Side-chain edits to a nanobody against a Xanthomonadaceae dehydratase

A phenylalanine projects from a strand of the target, a dehydratase from Xanthomonadaceae, into a largely hydrophobic site shared with a helix and nearby loops. The binder was a nanobody. Every complex described here was modelled, and every binding outcome was predicted from those models rather than measured.

Target sequence: MRLMEFSIPKTHPCFPGHFPGFAVVPGVLVLAQVLHALQGREGRLTGICLPQVKFLRSLLPEQQARIELEGAMPRWRFRVCCADTLLVSGEIVAGSGA

Starting nanobody: QWQLVESGGGLVQAGGSLRLSCTASGRTVSGAIMGWYRQTAGNEREWVAYIILFDATLYADSVKGRFTISRDNAKNTVYLQMNSLKPEDTAVYYCAAQNPYLPGLFPEEDIESWGQGTPVTVSS

Here is the predicted structure of the unmutated complex.
């Protein structure tokens, strides 16, 4: 399955403690969504490394985000956007499809 | 609730290698966000490496290509293999658990637990 859009509901467990009165999606959860989408396209990957990640803006609860992936095994570039705004970009390298 | 115990630090000459271990108890390292930080005297702790979901890894620029983070779920242990060590790698190394700080987004206060630290000295 290919999952190129996502949002994090305001009820998600990541928000208690993150932060009272100002909820933001943790950067690692955004990366988890990217890796989930990539593996939906490529199947299970091993030896995954993110050689570059830039966090430019936070993702808020309920915001619709879009994942753009370029490349092929073993190297991809990704962007996470909300409408026209770039939120996160980076690279992914995998060791194999095993 | 986490108890984290680091080991493997010591004195090594530049160009040498060390492997640090972090054995956890109280909770499992499987599926957790685990990291290594280091601190030199008079400075803030700096992140070194993370291992996150799907065993995906991230490294600070200063250690890329030289350090490797991994975990052994059966032993409930996270490792940091440090190769090609330089004098500037001299620091106390700490294991950290749960939602560790990523550059630019989260304060260090999100880390639930720290180990006691294991000192590493790299002589020239």
């Amino acid at each position: 399955m290919r999952l190129m859009e996502f949002s994090i509901p305001k009820t998600h467990p990541c928000f208690p403690g993150h932060f009272p009165g100002f909820a933001v999606v943790p950067g690692v959860l955004v990366l988890a969504q990217v890796l989930h989408a990539l593996q939906g396209r490529e199947g299970r990957l091993t030896g995954i490394c993110l050689p570059q990640v830039k966090f430019l803006r936070s993702l808020l609860p309920e915001q619709q985000a879009r994942i753009e992936l370029e490349g092929a095994m073993p190297r991809w570039r990704f962007r996470v956007c909300c409408a026209d705004t770039l939120l996160v970009s980076g690279e992914i390298v995998a060791g194999s499809g095993a | 609730q986490w108890q984290l115990v680091e080991s493997g630090g010591g004195l090594v000459q530049a160009g040498g290698s060390l492997r640090l271990s972090c054995t956890a108890s109280g909770r499992t390292v499987s599926g957790a966000i685990m990291g290594w930080y280091r601190q030199t005297a008079g400075n803030e702790r700096e992140w070194v490496a993370y291992i996150i979901l799907f065993d995906a890894t991230l490294y600070a620029d200063s250690v890329k290509g030289r350090f490797t983070i991994s975990r052994d779920n059966a032993k409930n242990t996270v490792y940091l293999q440090m190769n090609s060590l330089k004098p500037e790698d001299t620091a106390v190394y700490y294991c950290a658990a749960q939602n560790p700080y990523l550059p630019g987004l989260f304060p260090e206060e999100d880390i639930e637990s720290w180990g006691q630290g294991t000192p590493v000295t790299v002589s020239s």

Numbering is sequential along each chain, with no antibody scheme applied. At the start, the binder's CDR2 made most of the contacts. I52 and F54 lay against the target helix, T57 paired its backbone with target I48 and L50, and L58 and Y59 rested on target L50 and C49. Framework residue K64 hydrogen-bonded to the backbone of target P51. All edits were made in the binder, each time on the running best.

Mutant 1. F54G/A56I changed two CDR2 residues: F54 had covered target L35, H36 and Q39, and A56 had sat against target I48. The variant's predicted grip on the target was looser than before. It could not be placed with confidence, so its contacts are unknown. Glycine may have left the helix uncovered, or isoleucine may have crowded the adjacent backbone pairing.

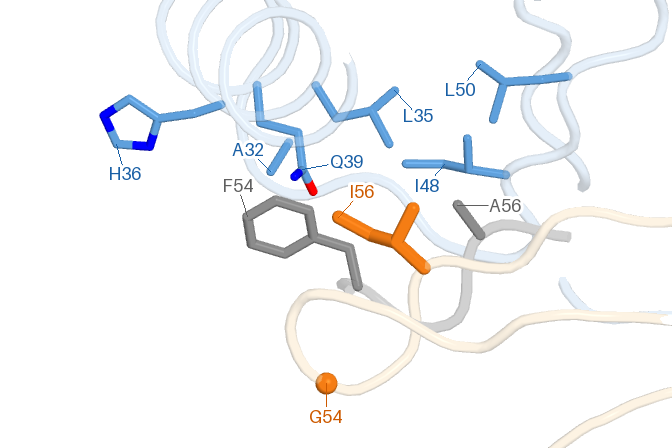
F54G and A56I near target L35, H36, Q39 and I48, with old side chains in gray, new ones in orange and target residues in blue. The close-ups each come from a single predicted structure, whose polar contacts are dashed; the text follows the consensus of the predictions, so the two can differ.

Mutant 2. F54W/L102I enlarged the ring lying on target L35, H36 and Q39, and reshaped a CDR3 leucine that had only grazed target G27. The bottom line was poorer predicted binding. No reliable binding mode emerged. The indole may have been too large for this face of the helix, although a β-branched residue could also have strained CDR3.

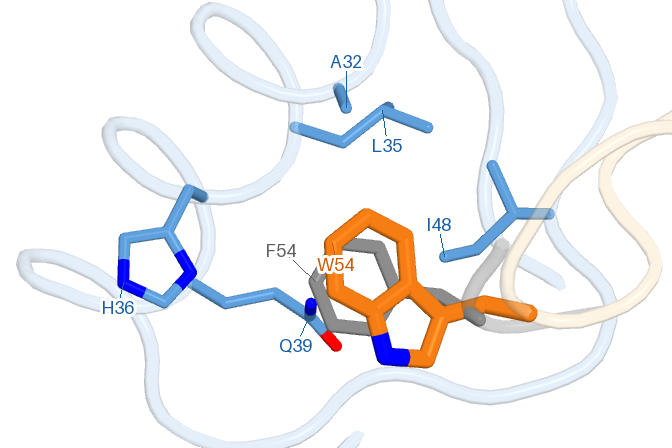
F54W beside target A32, L35, H36 and Q39.

Mutant 3. A56L/L105R replaced the alanine against target I48 and the CDR3 leucine against target F55, the strand phenylalanine. The change was predicted to hurt binding. The model gave no trustworthy placement. Extra bulk at 56 and a charge brought onto a hydrophobic surface at 105 were both plausible causes.

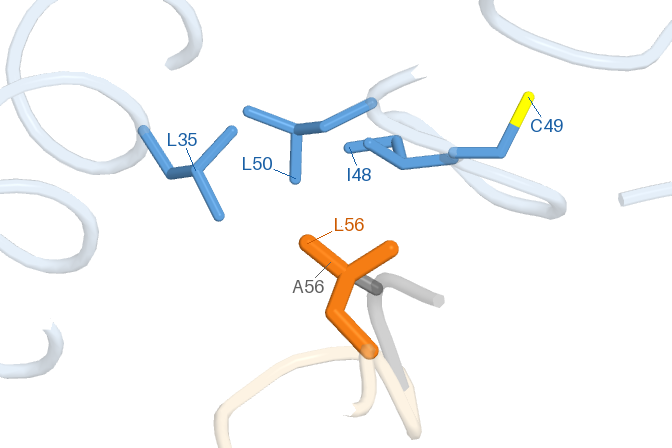
A56L with target L35, I48, C49 and L50.

Mutant 4. L53V/L102S shortened two loosely engaged leucines: L53 in CDR2 had brushed target A32 and L35, and L102 had brushed target G27. The calculation suggested better binding to the target, and this became the running best. V53 now nestled against target A32, while S102 lightly touched target H18 and P26. Valine may have fitted the helix more neatly, and a smaller residue at 102 may have let CDR3 settle.

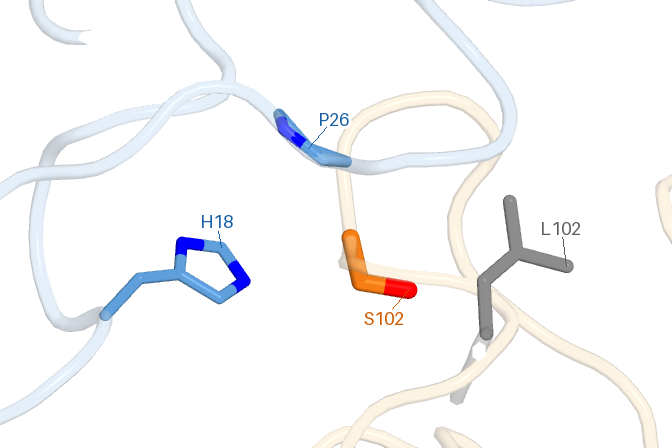
L102S near target H18 and P26, with the old binder superposed on the new pose.

Mutant 5. I33T/F54Y introduced hydroxyls in CDR1, where I33 had contacted target V28, and on the ring that lay over target L35, H36 and Q39. Predicted target binding was enhanced, and both edits were carried forward. T33 still met target V28, Y54 kept only target L35, and T57 recovered a hydrogen bond to the target I48 backbone seen in the starting design. A better-seated CDR2 could explain the gain, but neither edit can be credited alone.

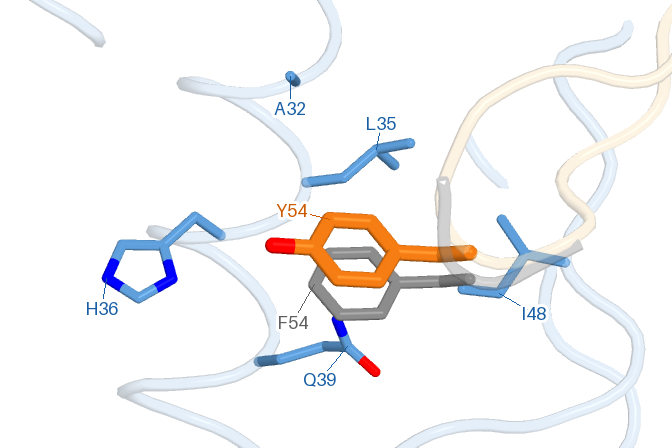
F54Y alongside target A32, L35, H36 and Q39.

Mutant 6. Y54Q/L58W removed the ring from target L35 and put an indole where L58 had bridged target L50 and V53. This binder was predicted to stick to the target far worse than the running best. Its position on the target was too uncertain to read. Polar glutamine was probably a poor partner for a leucine, and tryptophan may have been hard to accommodate.

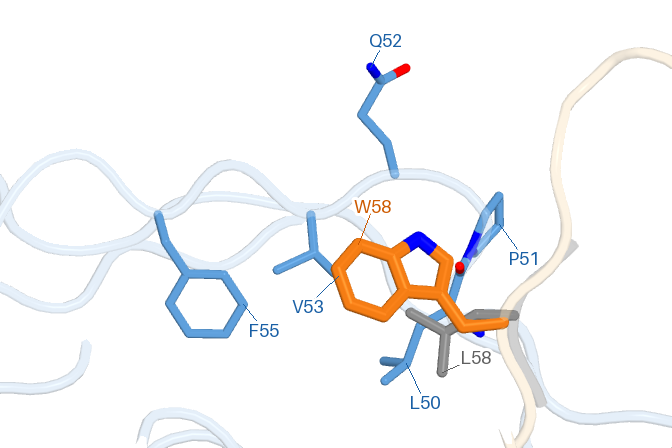
L58W near target L50, P51, V53 and F55.

Mutant 7. Y54F/S102A took the hydroxyls off Y54, which had rested on target L35, and S102, which had skimmed target P26 and G27. The modelled grip was tighter than before, making this the running best. F54 stayed on target L35, and A102 formed a backbone-to-backbone hydrogen bond with target G27. Y101 gained contact with target P16 but lost a backbone hydrogen bond to target H18, and L105 left target L31. Alanine may have helped by positioning the CDR3 main chain, though the restored phenylalanine could also have contributed.

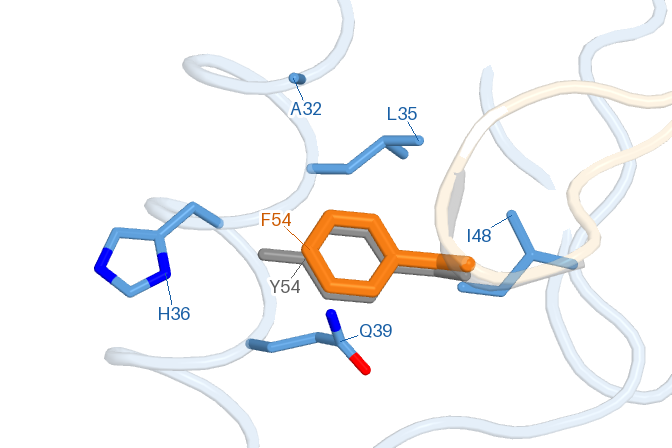
Y54F with target A32, L35, H36 and Q39.

Mutant 8. Y101G/A102L stripped away the CDR3 ring that had lain across target C14, F15 and P16, and enlarged the alanine bonded to target G27. The result was poorer computed binding. The nanobody shifted, neither new residue held a consistent contact, and P103 lost its own backbone hydrogen bond to target G27. Losing the ring, adding bulk at 102, or both probably unseated the loop.

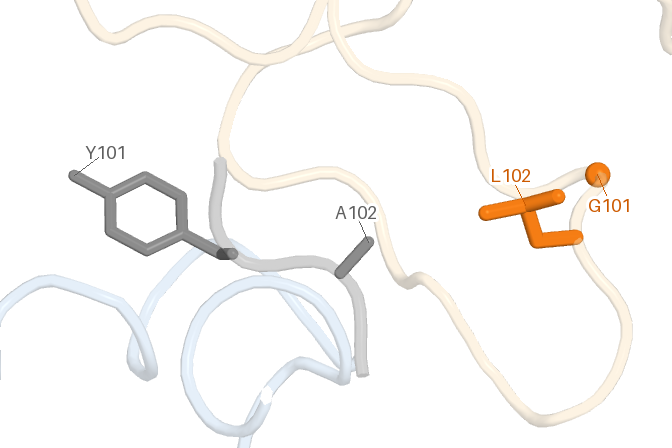
Y101G and A102L, with the old binder superposed on the new pose and no target residue near enough to draw.

Mutant 9. L58G/P103Y removed the side chain on target L50 and V53 and replaced the proline whose backbone bonded to target G27. The change was predicted to be roughly neutral for binding and was not kept. Y103 retained that bond, reached target V24, F55 and S58, and hydrogen-bonded to the target R57 backbone, while G58 scarcely met target L50. F54, A56 and L105 picked up hydrophobic contacts, but K64 and A102 lost their hydrogen bonds to the target. The gains and losses may have cancelled.

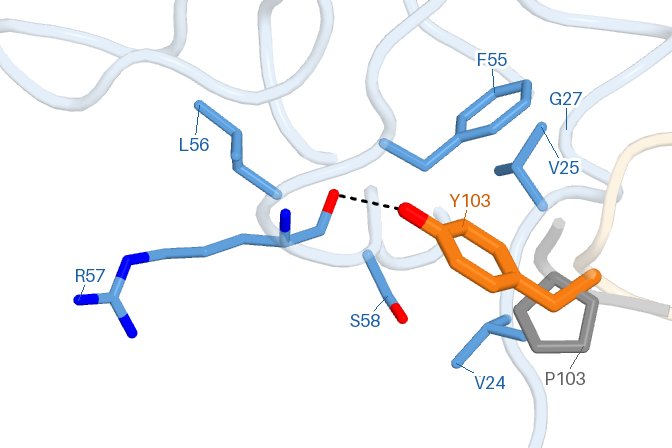
P103Y among target V24, G27, F55, R57 and S58.

Mutant 10. I52M/Y101L altered the CDR2 isoleucine on target L31 and the tyrosine on target C14, F15 and P16. Modelling suggested much poorer binding to the target. There was no dependable complex to inspect. Leucine may have been unable to stand in for a flat ring, and flexible methionine may have braced the helix less well than isoleucine.

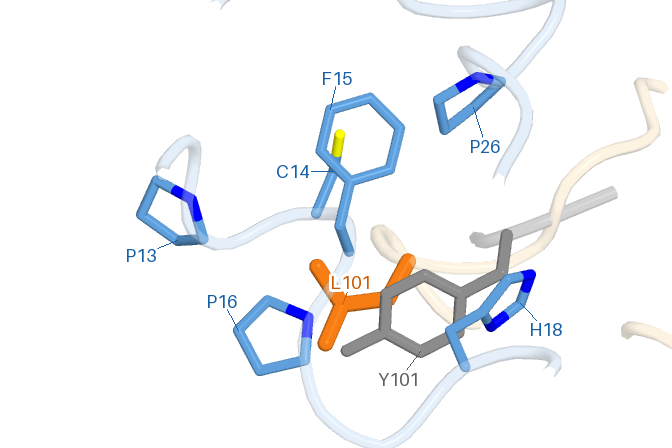
Y101L beside target C14, F15, P16 and H18.

Mutant 11. A56R/L105I put a long, charged side chain where alanine had met target I48, and moved the branch point of the leucine on target V28 and F55. Predicted target binding was greatly diminished. The nanobody found no convincing orientation. Crowding at 56 would fit the earlier isoleucine and leucine mutants there, although the altered shape at 105 may also have mattered.

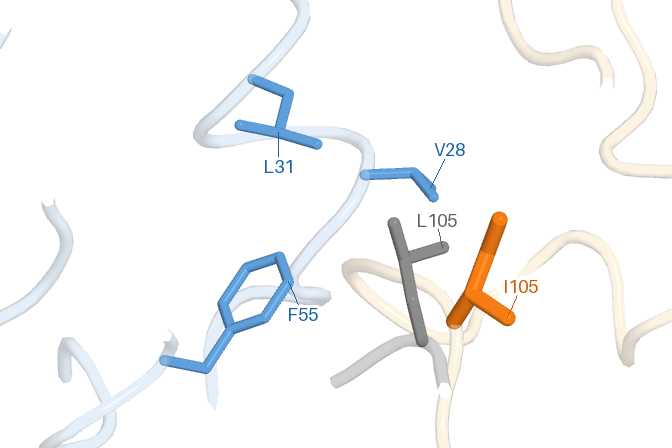
L105I near target V28, L31 and F55, with the variant superposed on the earlier design's pose.

Mutant 12. P103N/L105M exchanged the proline bonded to target G27 and the leucine spanning target V28 and F55. The binder bearing these edits was expected to stick less well than the running best. N103 contacted target H18 and F19, its backbone now bonding to H18, and M105 kept only target F55. T33 came off target V28, and Y101 off target P16. Two more flexible residues may have let CDR3 rearrange unfavorably.

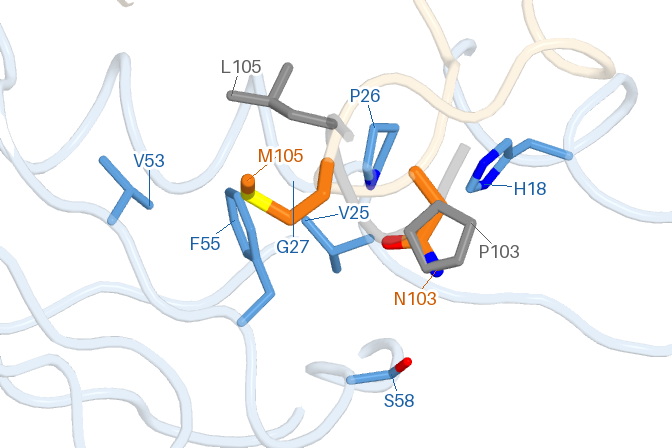
P103N and L105M with target H18, P26, G27 and F55.

Mutant 13. D55N/L105F neutralized a CDR2 aspartate in marginal contact with target I48 and put a ring in place of the leucine on target V28 and F55. The predicted grip was looser than before. N55 remained peripheral, while F105 touched target G27, F55, R57 and S58 but not V28, and Y101 traded target P16 for P13. The larger side chain may have displaced the loop despite its added contacts, though a cost from the lost charge cannot be excluded.

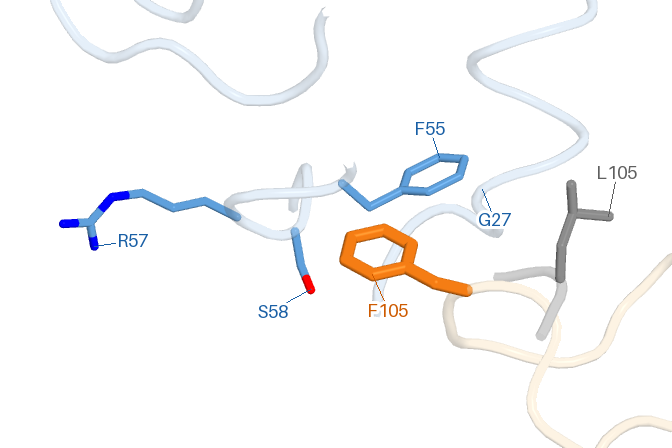
L105F near target G27, F55, R57 and S58, with the old binder superposed on the new pose.

Mutant 14. T57Y/P100F replaced the threonine paired with target I48 and L50 and a CDR3 proline that had just reached target P26. The bottom line was far poorer predicted binding. Y57 kept the backbone pairing and lay on target G47, I48 and C49, but lacked threonine's additional hydrogen bond to the I48 backbone. F100 took over target C14 from Y101, which gained target H18, while L58 lost target V53 and Y59 lost target C49. The new rings seemingly made their contacts at their neighbors' expense.

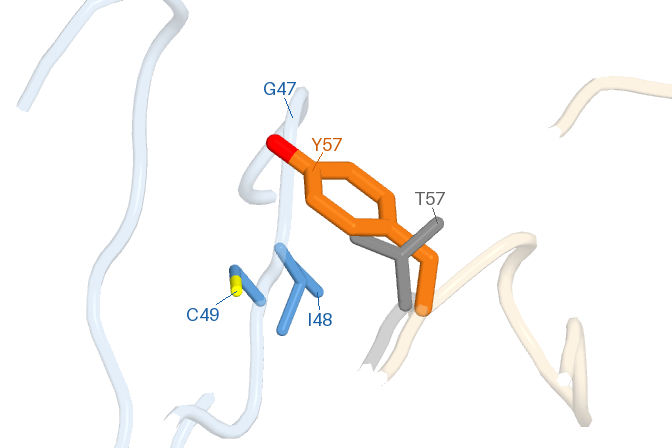
T57Y beside target G47, I48 and C49.

Mutant 15. Y101L/L105H changed the tyrosine on target C14, F15 and P16 together with the leucine on target V28 and F55. In the prediction, the change hurt binding. Neither replacement kept a stable contact, T33 left target V28, and A102 lost its bond to target G27. A smaller residue at 101 and a more polar one at 105 probably left CDR3 poorly anchored.

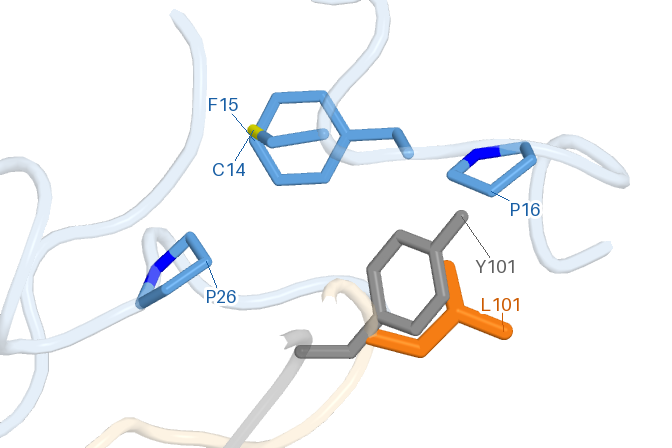
Y101L with target C14, F15, P16 and P26.

Mutant 16. F54L/Y101A removed two aromatic rings, one from target L35 and the other from target C14, F15 and P16. The calculation suggested much poorer binding to the target. L54 still reached target L35, H36 and Q39, whereas A101 made only glancing contact with target C14 and P26. That pointed to the missing tyrosine as the likelier cause, without clearing the leucine.

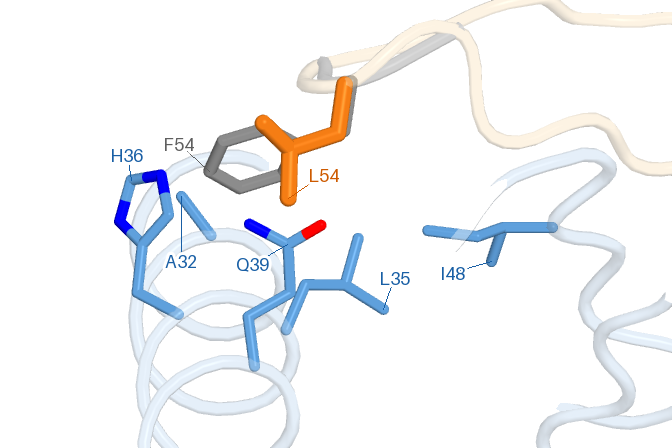
F54L alongside target A32, L35, H36 and Q39.

The best design overall was mutant 7, which differed from the start by I33T/L53V/L102A, position 54 having returned to phenylalanine. It was predicted to bind far better than the starting nanobody, with moderate confidence in the modelled interface.

Final nanobody: QWQLVESGGGLVQAGGSLRLSCTASGRTVSGATMGWYRQTAGNEREWVAYIIVFDATLYADSVKGRFTISRDNAKNTVYLQMNSLKPEDTAVYYCAAQNPYAPGLFPEEDIESWGQGTPVTVSS

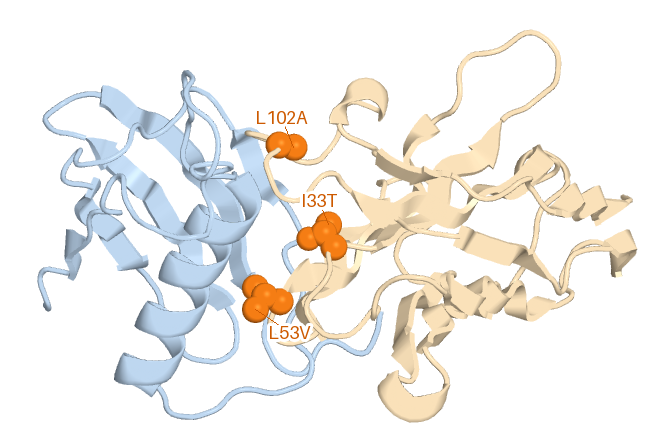
The whole final complex, with the target in pale blue, the binder in pale orange and the side chains that differ from the start as orange spheres.

The predictions favored a binder that combined backbone hydrogen bonds with closely fitted hydrophobic contacts, although the edits came in pairs and each positional preference remains an inference. In CDR2, the favored design had T57 pairing with target I48 and L50, flanked by a small A56 and by L58 and Y59, with framework K64 reaching target P51. Along the target helix it had compact side chains at 33, 52 and 53, and a single aromatic ring at 54 over target L35. In CDR3 it had Y101 across target C14, F15 and P16, a small residue at 102, backbone bonds from 102 and 103 to target G27, and L105 between target V28 and F55.

The predictions argued against enlarging 56, placing rings at 57 and 100 together, removing the ring at 101, straying from phenylalanine or tyrosine at 54, and replacing the leucine at 105. Tyrosine at 103 with glycine at 58 was tolerated, but added contacts brought no predicted benefit when existing ones were lost along the way.